Tuning a minibinder against a Fido domain-containing protein

The starting design is a helical minibinder of 63 residues that lays its first two helices against a bacterial Fido domain-containing protein. Read every structure and binding effect here as a computed prediction, since nothing has been measured.

Target sequence: MIDKYNLSTRENMFLAKKRLVENIYYTAKIEGVNITFPQTKTILEGLSVSNLDMDDVQKILNLRNAWRYTLNNMEAPFHLDFVKKINEFVAYNESIDWGVLRNGNVGVSGVEYQPTIPVESEVLAEMENIMNISCVTERALTYMLWAMRKQLFWDGNKRTSIISANKILISHGKGVVTIEEKNLGEFNERLSKFYETNDYRHIINFLYDNCVFGIDYIG

Starting binder: DMEDYLERQKELDEVFALIISALRSGVDSEYLDDIFDDIYNLKDISIDEAKEIIEEAIEEANQ

Predicted complex (target, then binder):
Amino acid sequence: MIDKYNLSTRENMFLAKKRLVENIYYTAKIEGVNITFPQTKTILEGLSVSNLDMDDVQKILNLRNAWRYTLNNMEAPFHLDFVKKINEFVAYNESIDWGVLRNGNVGVSGVEYQPTIPVESEVLAEMENIMNISCVTERALTYMLWAMRKQLFWDGNKRTSIISANKILISHGKGVVTIEEKNLGEFNERLSKFYETNDYRHIINFLYDNCVFGIDYIG
Amino acid sequence: DMEDYLERQKELDEVFALIISALRSGVDSEYLDDIFDDIYNLKDISIDEAKEIIEEAIEEANQ
């Protein structure tokens, strides 16, 4: 796998800011939030939206706050403490706790796979192995998938993993990752197989081919 | 209304391209952040004024 893009960190940050509303919208759709793009934009502009669950509005605002934290701290190293901080924003008021490794069992909907309770020393060792992947795009996508399957937190694991992968990409100028709604069905199918098998090949290639974006110059 | 929305998106894409050009010319990124926030978060800001400001910054950086 090779990197698709080569941007400065600043160029990549502007790309992420330009795409912020859609990235929040698509990430909410992955979580099954029944929201439209205009409703997402209205909430992010600070306006009220009728006919939407307050818990879903909170998820949108939590995603915005997590993205703001991430974009404002691009100079900080990618480390477990950074990921915990992303989850603190993402999962605020949604579960038993947020911003900490879970110390109890969770399930993954729709599959028989049962993630083990994370042990911090093992998490740190696995993250170090992933951070040694030389291709930054492969590193970010591998981290995202590993973190989703590991289920590090009580809640917000998909959201946290996607934003964390974007931290890796943006800080190295390699684009952004977004699972657009048109790809959601195939993503979920491949993700379920990945949860059951721990086989990265099919889902990581799908993400690489369809879900990584950069800057396209128009002449 | 949809035509107006699409035309505005084209204009915003032009501003984005100028911001990238300005970064590559050495214009201060914090200065460009302020312009970006004014345009992308505020619907009624003059896109033509933003283009002129960014173009002047590029010219100054190239002197």

The binder's Phe16, Ile19, Leu23, Leu32, Asp33 and Phe36 surround the target's Phe14, while its Ile20 rests on target Glu11 and Ile215. Binder Asp13, Arg24 and Asp33 form salt bridges with target Lys18, Glu11 and Lys17, respectively, and binder Ser29 hydrogen-bonds to target Arg10. Each candidate mutates the incumbent, the best binder so far, and is compared with it.

1. Does I19V+D33N+F36N make this binder stickier to the target? Prediction: no, less sticky. Val19 still touches target Phe14, but neutral Asn33 reduces the salt bridge with target Lys17 to a hydrogen bond. Asn36 no longer reaches target Lys17 or Lys18, so lost charge and lost packing may both matter.

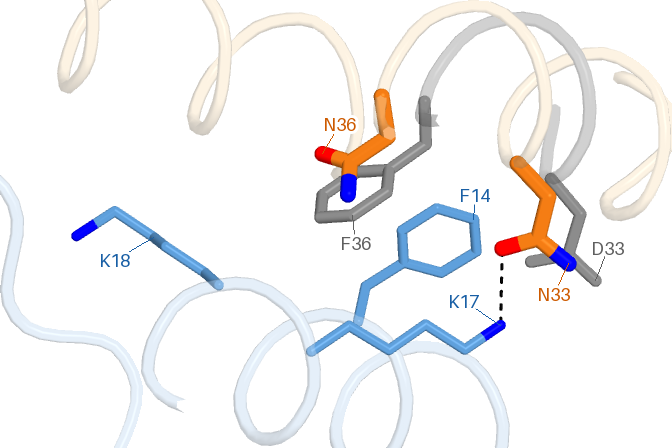
F36N and D33N near target Phe14, Lys17 and Lys18, with old side chains gray, new ones orange and target residues blue. Each close-up shows one of several predicted models, with close polar atoms joined by dashes; the text counts only contacts that most of the models share.

2. Is D33E+F36H+L42F worth synthesizing for tighter binding? Prediction: no, it probably binds worse. Glu33 bridges to both target Arg10 and Lys17, and Phe42 finds target Lys41 and Glu45. However, the smaller, more polar His36 lets go of target Lys18, and binder Ser29 loses its hydrogen bond, which may outweigh those gains.

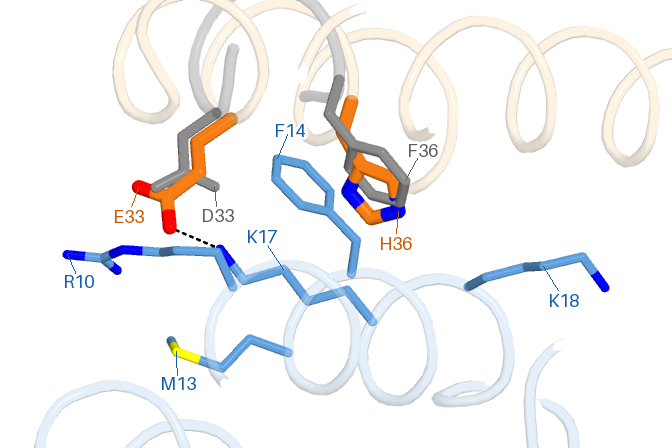
D33E and F36H near target Arg10, Phe14, Lys17 and Lys18.

3. Does D13T+D33E+F36L lose affinity for the target? Prediction: yes, a great deal. No reliable bound arrangement emerges. Thr13 lacks the charge that paired with target Lys18, and Leu36 lacks the ring that lay against it, so that lysine may be losing two supports at once.

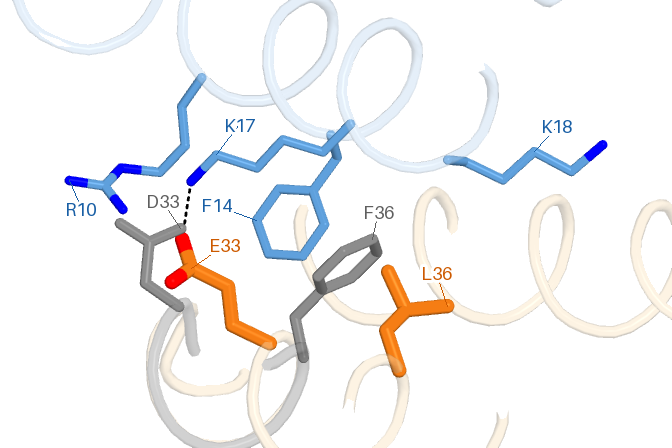
D33E and F36L near target Phe14, Lys17 and Lys18.

4. Is D1N+S29H+I39V a stronger binder? Prediction: yes, stronger. In the second helix, His29 leans on target Arg10 without serine's hydrogen bond; its ring may offer the arginine a broader surface. Positions 1 and 39 make no lasting target contact, and the credit cannot be divided. This becomes the incumbent.

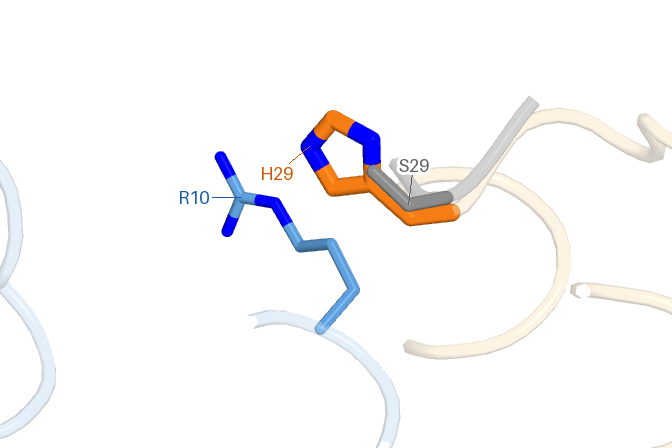
S29H beside target Arg10.

5. If we introduce F16M+D33L+Y40L, should the binder improve? Prediction: no, expect a decline. Met16 gives up target Lys18, Leu33 cannot pair with target Lys17, and Leu40 settles on target Phe14. The binder shifts, gaining contacts through its Met2 and Tyr5 but loosening at Leu23, His29 and Leu32, apparently a poor trade.

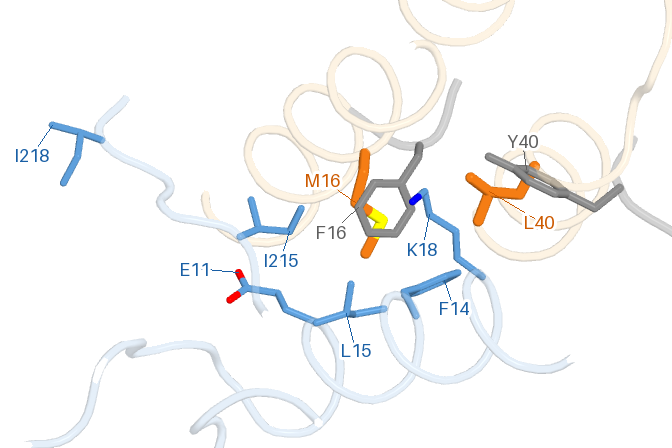
F16M and Y40L near target Phe14, Leu15, Lys18 and Ile215.

6. Is I19T+I20R+L32F a weaker or stronger partner? Prediction: much weaker, it appears. Modeling finds no convincing complex. Polar threonine and bulky phenylalanine replace two aliphatic neighbors of target Phe14, while arginine brings charge to the position facing target Ile215. Any of these could spoil the fit.

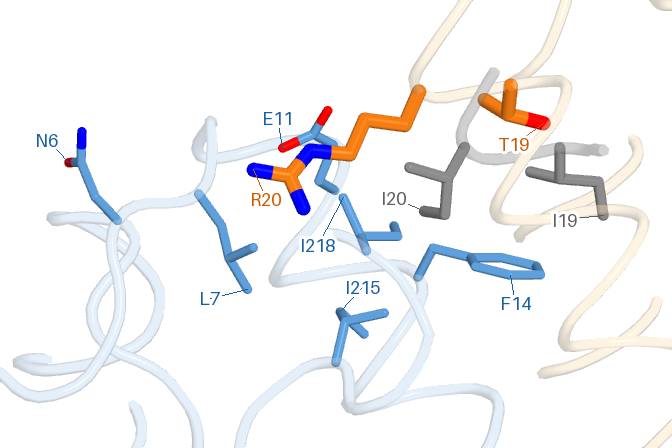
I20R and I19T near target Glu11, Phe14 and Ile215.

7. Does I19L+L23I+F36Y make the binder stickier? Prediction: no, far less sticky. Its placement on the target becomes uncertain. These mutations only move side-chain branches and add a hydroxyl, but all three original residues touch target Phe14, suggesting that shape matters there as well as hydrophobicity.

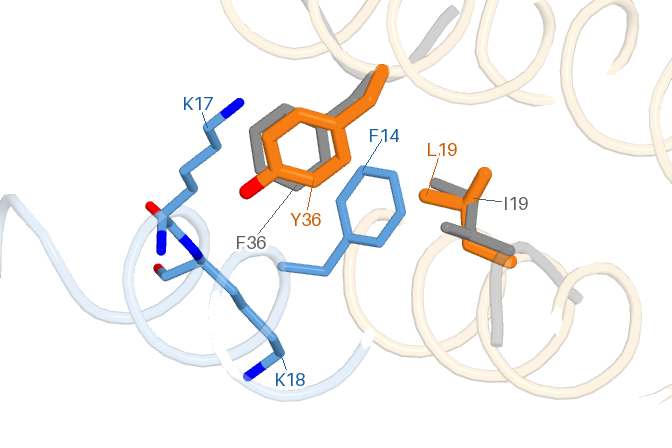
F36Y and I19L near target Phe14, Lys17 and Lys18.

8. Is I20V+L32D+D33G worth making for a tighter grip? Prediction: no, it probably binds much worse. No dependable binding mode appears. Val20 shortens a contact residue, Asp32 puts charge where leucine covered target Phe14, and Gly33 removes the partner of target Lys17 while possibly loosening the second helix.

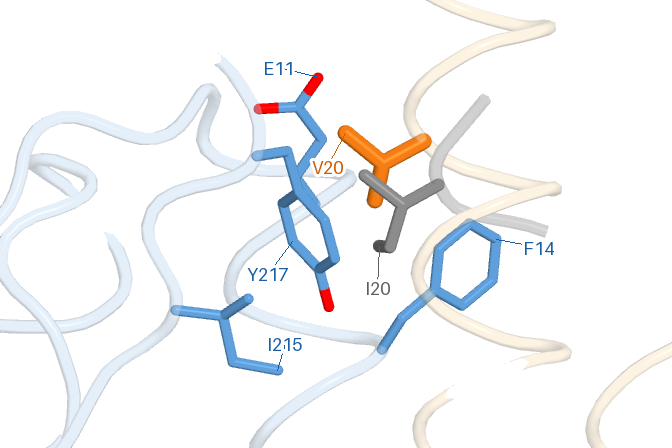
I20V near target Glu11, Phe14, Ile215 and Tyr217.

9. Does I19P+L23A+D33T lose affinity? Prediction: yes, the loss is large. The binder finds no well-defined seat. Proline may distort the first helix, alanine offers little of leucine's reach across target Arg10, Glu11 and Phe14, and threonine cannot sustain the salt bridge.

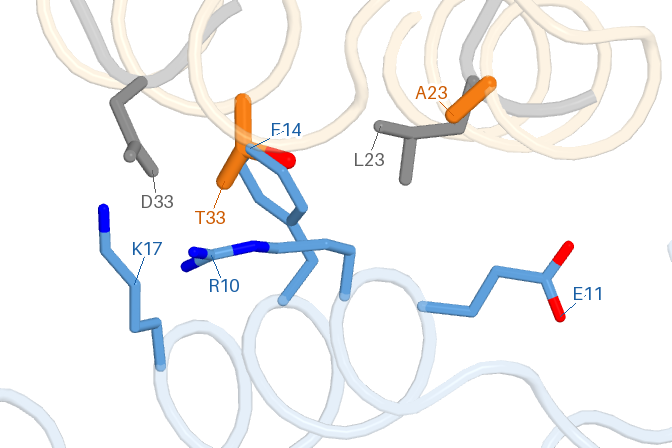
L23A and D33T laid onto the earlier design's pose, near target Arg10, Glu11, Phe14 and Lys17.

10. Is F16W+R24Y+L32D a stronger binder? Prediction: no, it is far weaker. The modeled complex is too uncertain to read. Tryptophan may crowd the space between target Phe14 and Ile215, tyrosine cannot form a salt bridge with target Glu11, and aspartate again displaces the nonpolar Leu32.

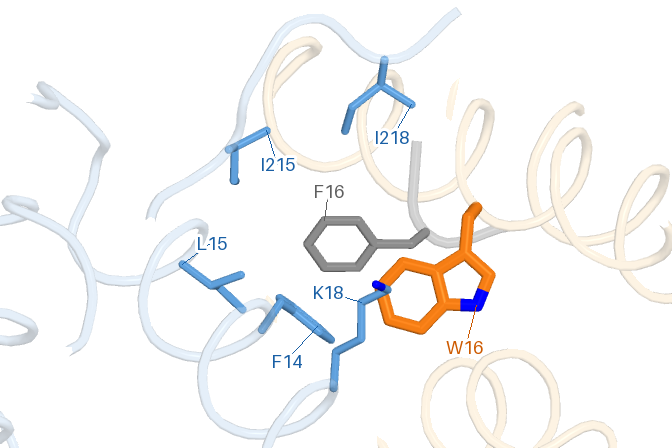
F16W laid onto the earlier design's pose, near target Phe14, Leu15, Lys18 and Ile215.

11. Should we expect improvement from H29S+F36L+I53K? Prediction: no, expect a steep decline. Ser29 still meets target Arg10, but Leu36 keeps only target Phe14, abandoning Lys17 and Lys18. Binder Asp37 also loses a salt bridge to target Lys17. Lys53, in the third helix, makes no steady contact but might disturb the fold.

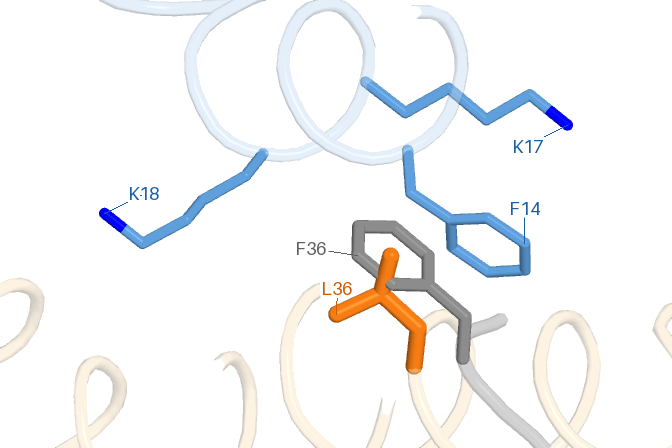
F36L near target Phe14, Lys17 and Lys18.

12. Is H29S+D33E+N41D a weaker or stronger partner? Prediction: weaker, it appears. Ser29 stays against target Arg10, Glu33 retains target Phe14 and Lys17, and position 41 remains off the interface. The contacts do not explain the decline.

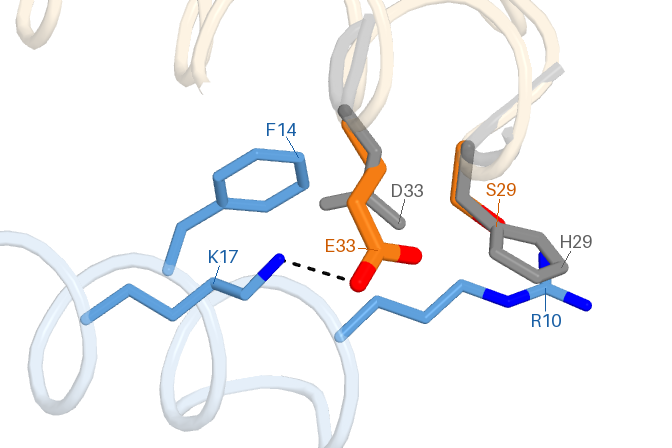
D33E and H29S near target Arg10, Phe14 and Lys17.

13. Does F16Y+I20Y+D37N make the binder stickier? Prediction: no, much less sticky. Tyr20 keeps isoleucine's contacts, but Tyr16 loses target Leu15 and Ile215, and binder Leu32 leaves target Phe14. Two larger side chains may wedge the surfaces apart, while Asn37 drops the salt bridge with target Lys17.

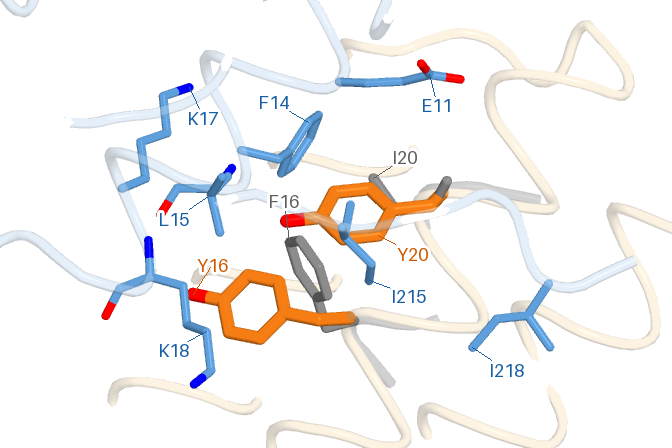
F16Y and I20Y near target Glu11, Phe14, Lys18 and Ile215.

14. Is F16I+K43E+I54L worth synthesizing? Prediction: yes, it likely binds more tightly. Ile16 loses only target Leu15, Leu54 stays off the interface, and Glu43, in a loop, gains a salt bridge with target Lys41, plausibly helped by the reversed charge. Binder Met2, Tyr5 and Gln9 engage target Phe37, Glu22 and the Lys18 backbone, respectively, though binder Asp37 loses its bridge. All three mutations carry forward.

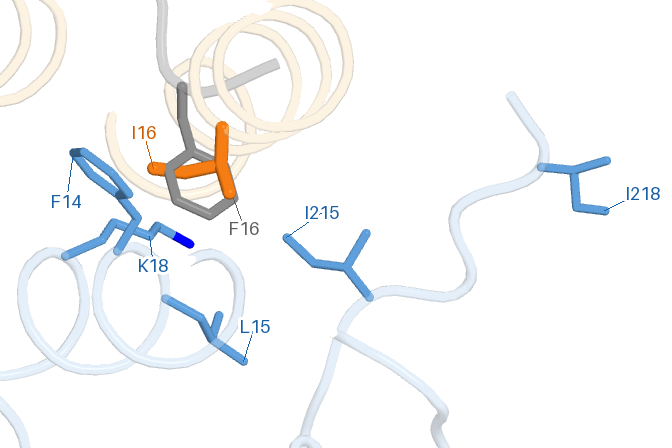
F16I near target Phe14, Leu15, Lys18 and Ile215.

15. Does L23Y+R24M+D33R lose affinity? Prediction: yes, severely. No trustworthy docking remains. Met24 forfeits the charge pairing with target Glu11, Arg33 brings like charge toward target Lys17, and Tyr23 may be too large for leucine's place beside target Phe14.

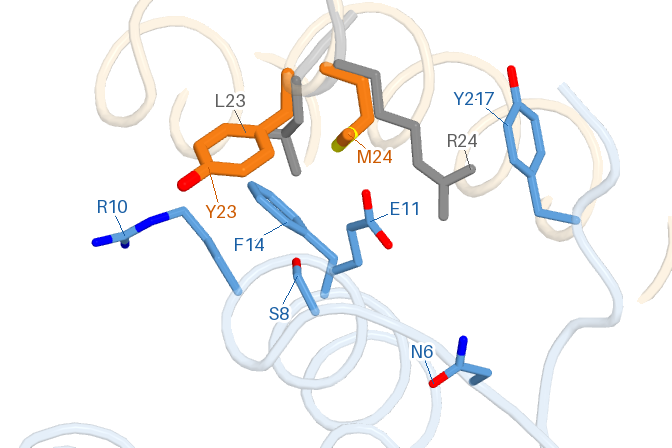
L23Y and R24M laid onto the earlier design's pose, near target Arg10, Glu11 and Phe14.

16. Is E7A+E14P+I16F a stronger binder? Prediction: yes, stronger. The restored Phe16 regains target Leu15, perhaps filling the site better, although binder Gln9, Leu12 and Ile20 each shed a contact. Ala7 and Pro14 make no regular target contact, and the contacts do not explain why a normally helix-breaking proline is tolerated. This is the new incumbent.

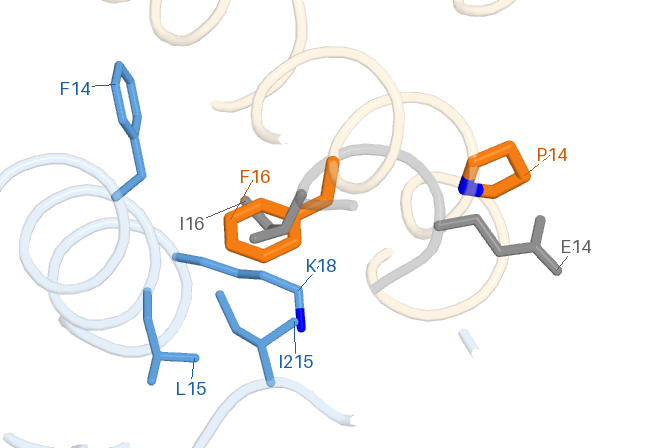
I16F and E14P, shown with target Phe14, Leu15, Lys18 and Ile215.

17. If we introduce Y5H+D33Y+Y40W, should the binder improve? Prediction: no, expect a sharp decline. His5 hydrogen-bonds to target Glu22 and keeps Phe37, but loses Val21 and Lys41. Tyr33 trades its salt bridge for contact with target Met13. Trp40 presses on target Lys18, whose bridge to binder Asp13 disappears, so the added rings seem poor compensation.

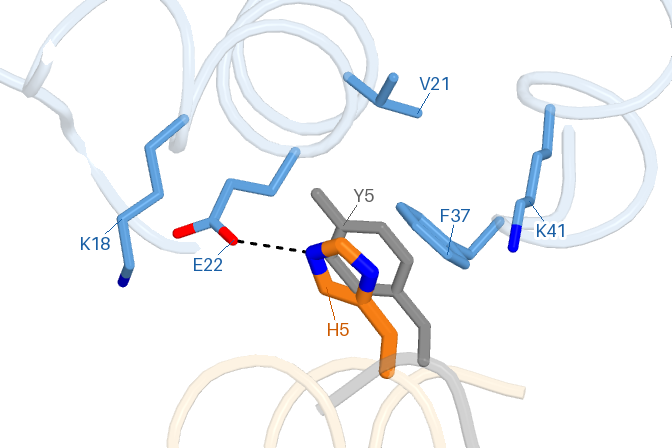
Y5H near target Val21, Glu22, Phe37 and Lys41.

The best design overall is candidate 16, predicted to bind far better than the start. It carries D1N+E7A+E14P+S29H+I39V+K43E+I54L.

Final binder: NMEDYLARQKELDPVFALIISALRSGVDHEYLDDIFDDVYNLEDISIDEAKEILEEAIEEANQ

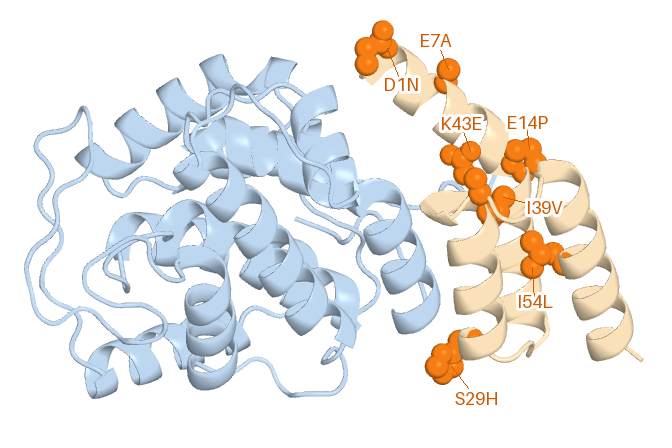
The final complex, with the target pale blue, the binder pale orange and side chains that differ from the start as orange spheres.

What does this target want? The predictions favor a close-fitting nonpolar cradle for target Phe14, made of binder Phe16, Ile19, Leu23, Leu32 and Phe36, with Ile20 covering target Ile215. Position 16 also accommodates isoleucine, whereas every candidate replacing Phe36 declines.

Around that cradle, they favor complementary charges: binder Asp13 for target Lys18, Arg24 for target Glu11, and Asp33 for target Lys17. Binder His29 both packs and hydrogen-bonds with target Arg10 in the final model. Farther along, binder Met2 and Tyr5 supply large side chains for the target patch around Phe37, and Gln9 hydrogen-bonds to the backbone of target Lys18. The bridge from binder Glu43 is absent from the final interface, so it looks less dependable.

The predictions argue against putting polar, charged or oversized residues in the cradle, and against replacing Asp33, even with glutamate. Because mutations always come in groups, these preferences are inferred from patterns across candidates, with no single mutation tested alone.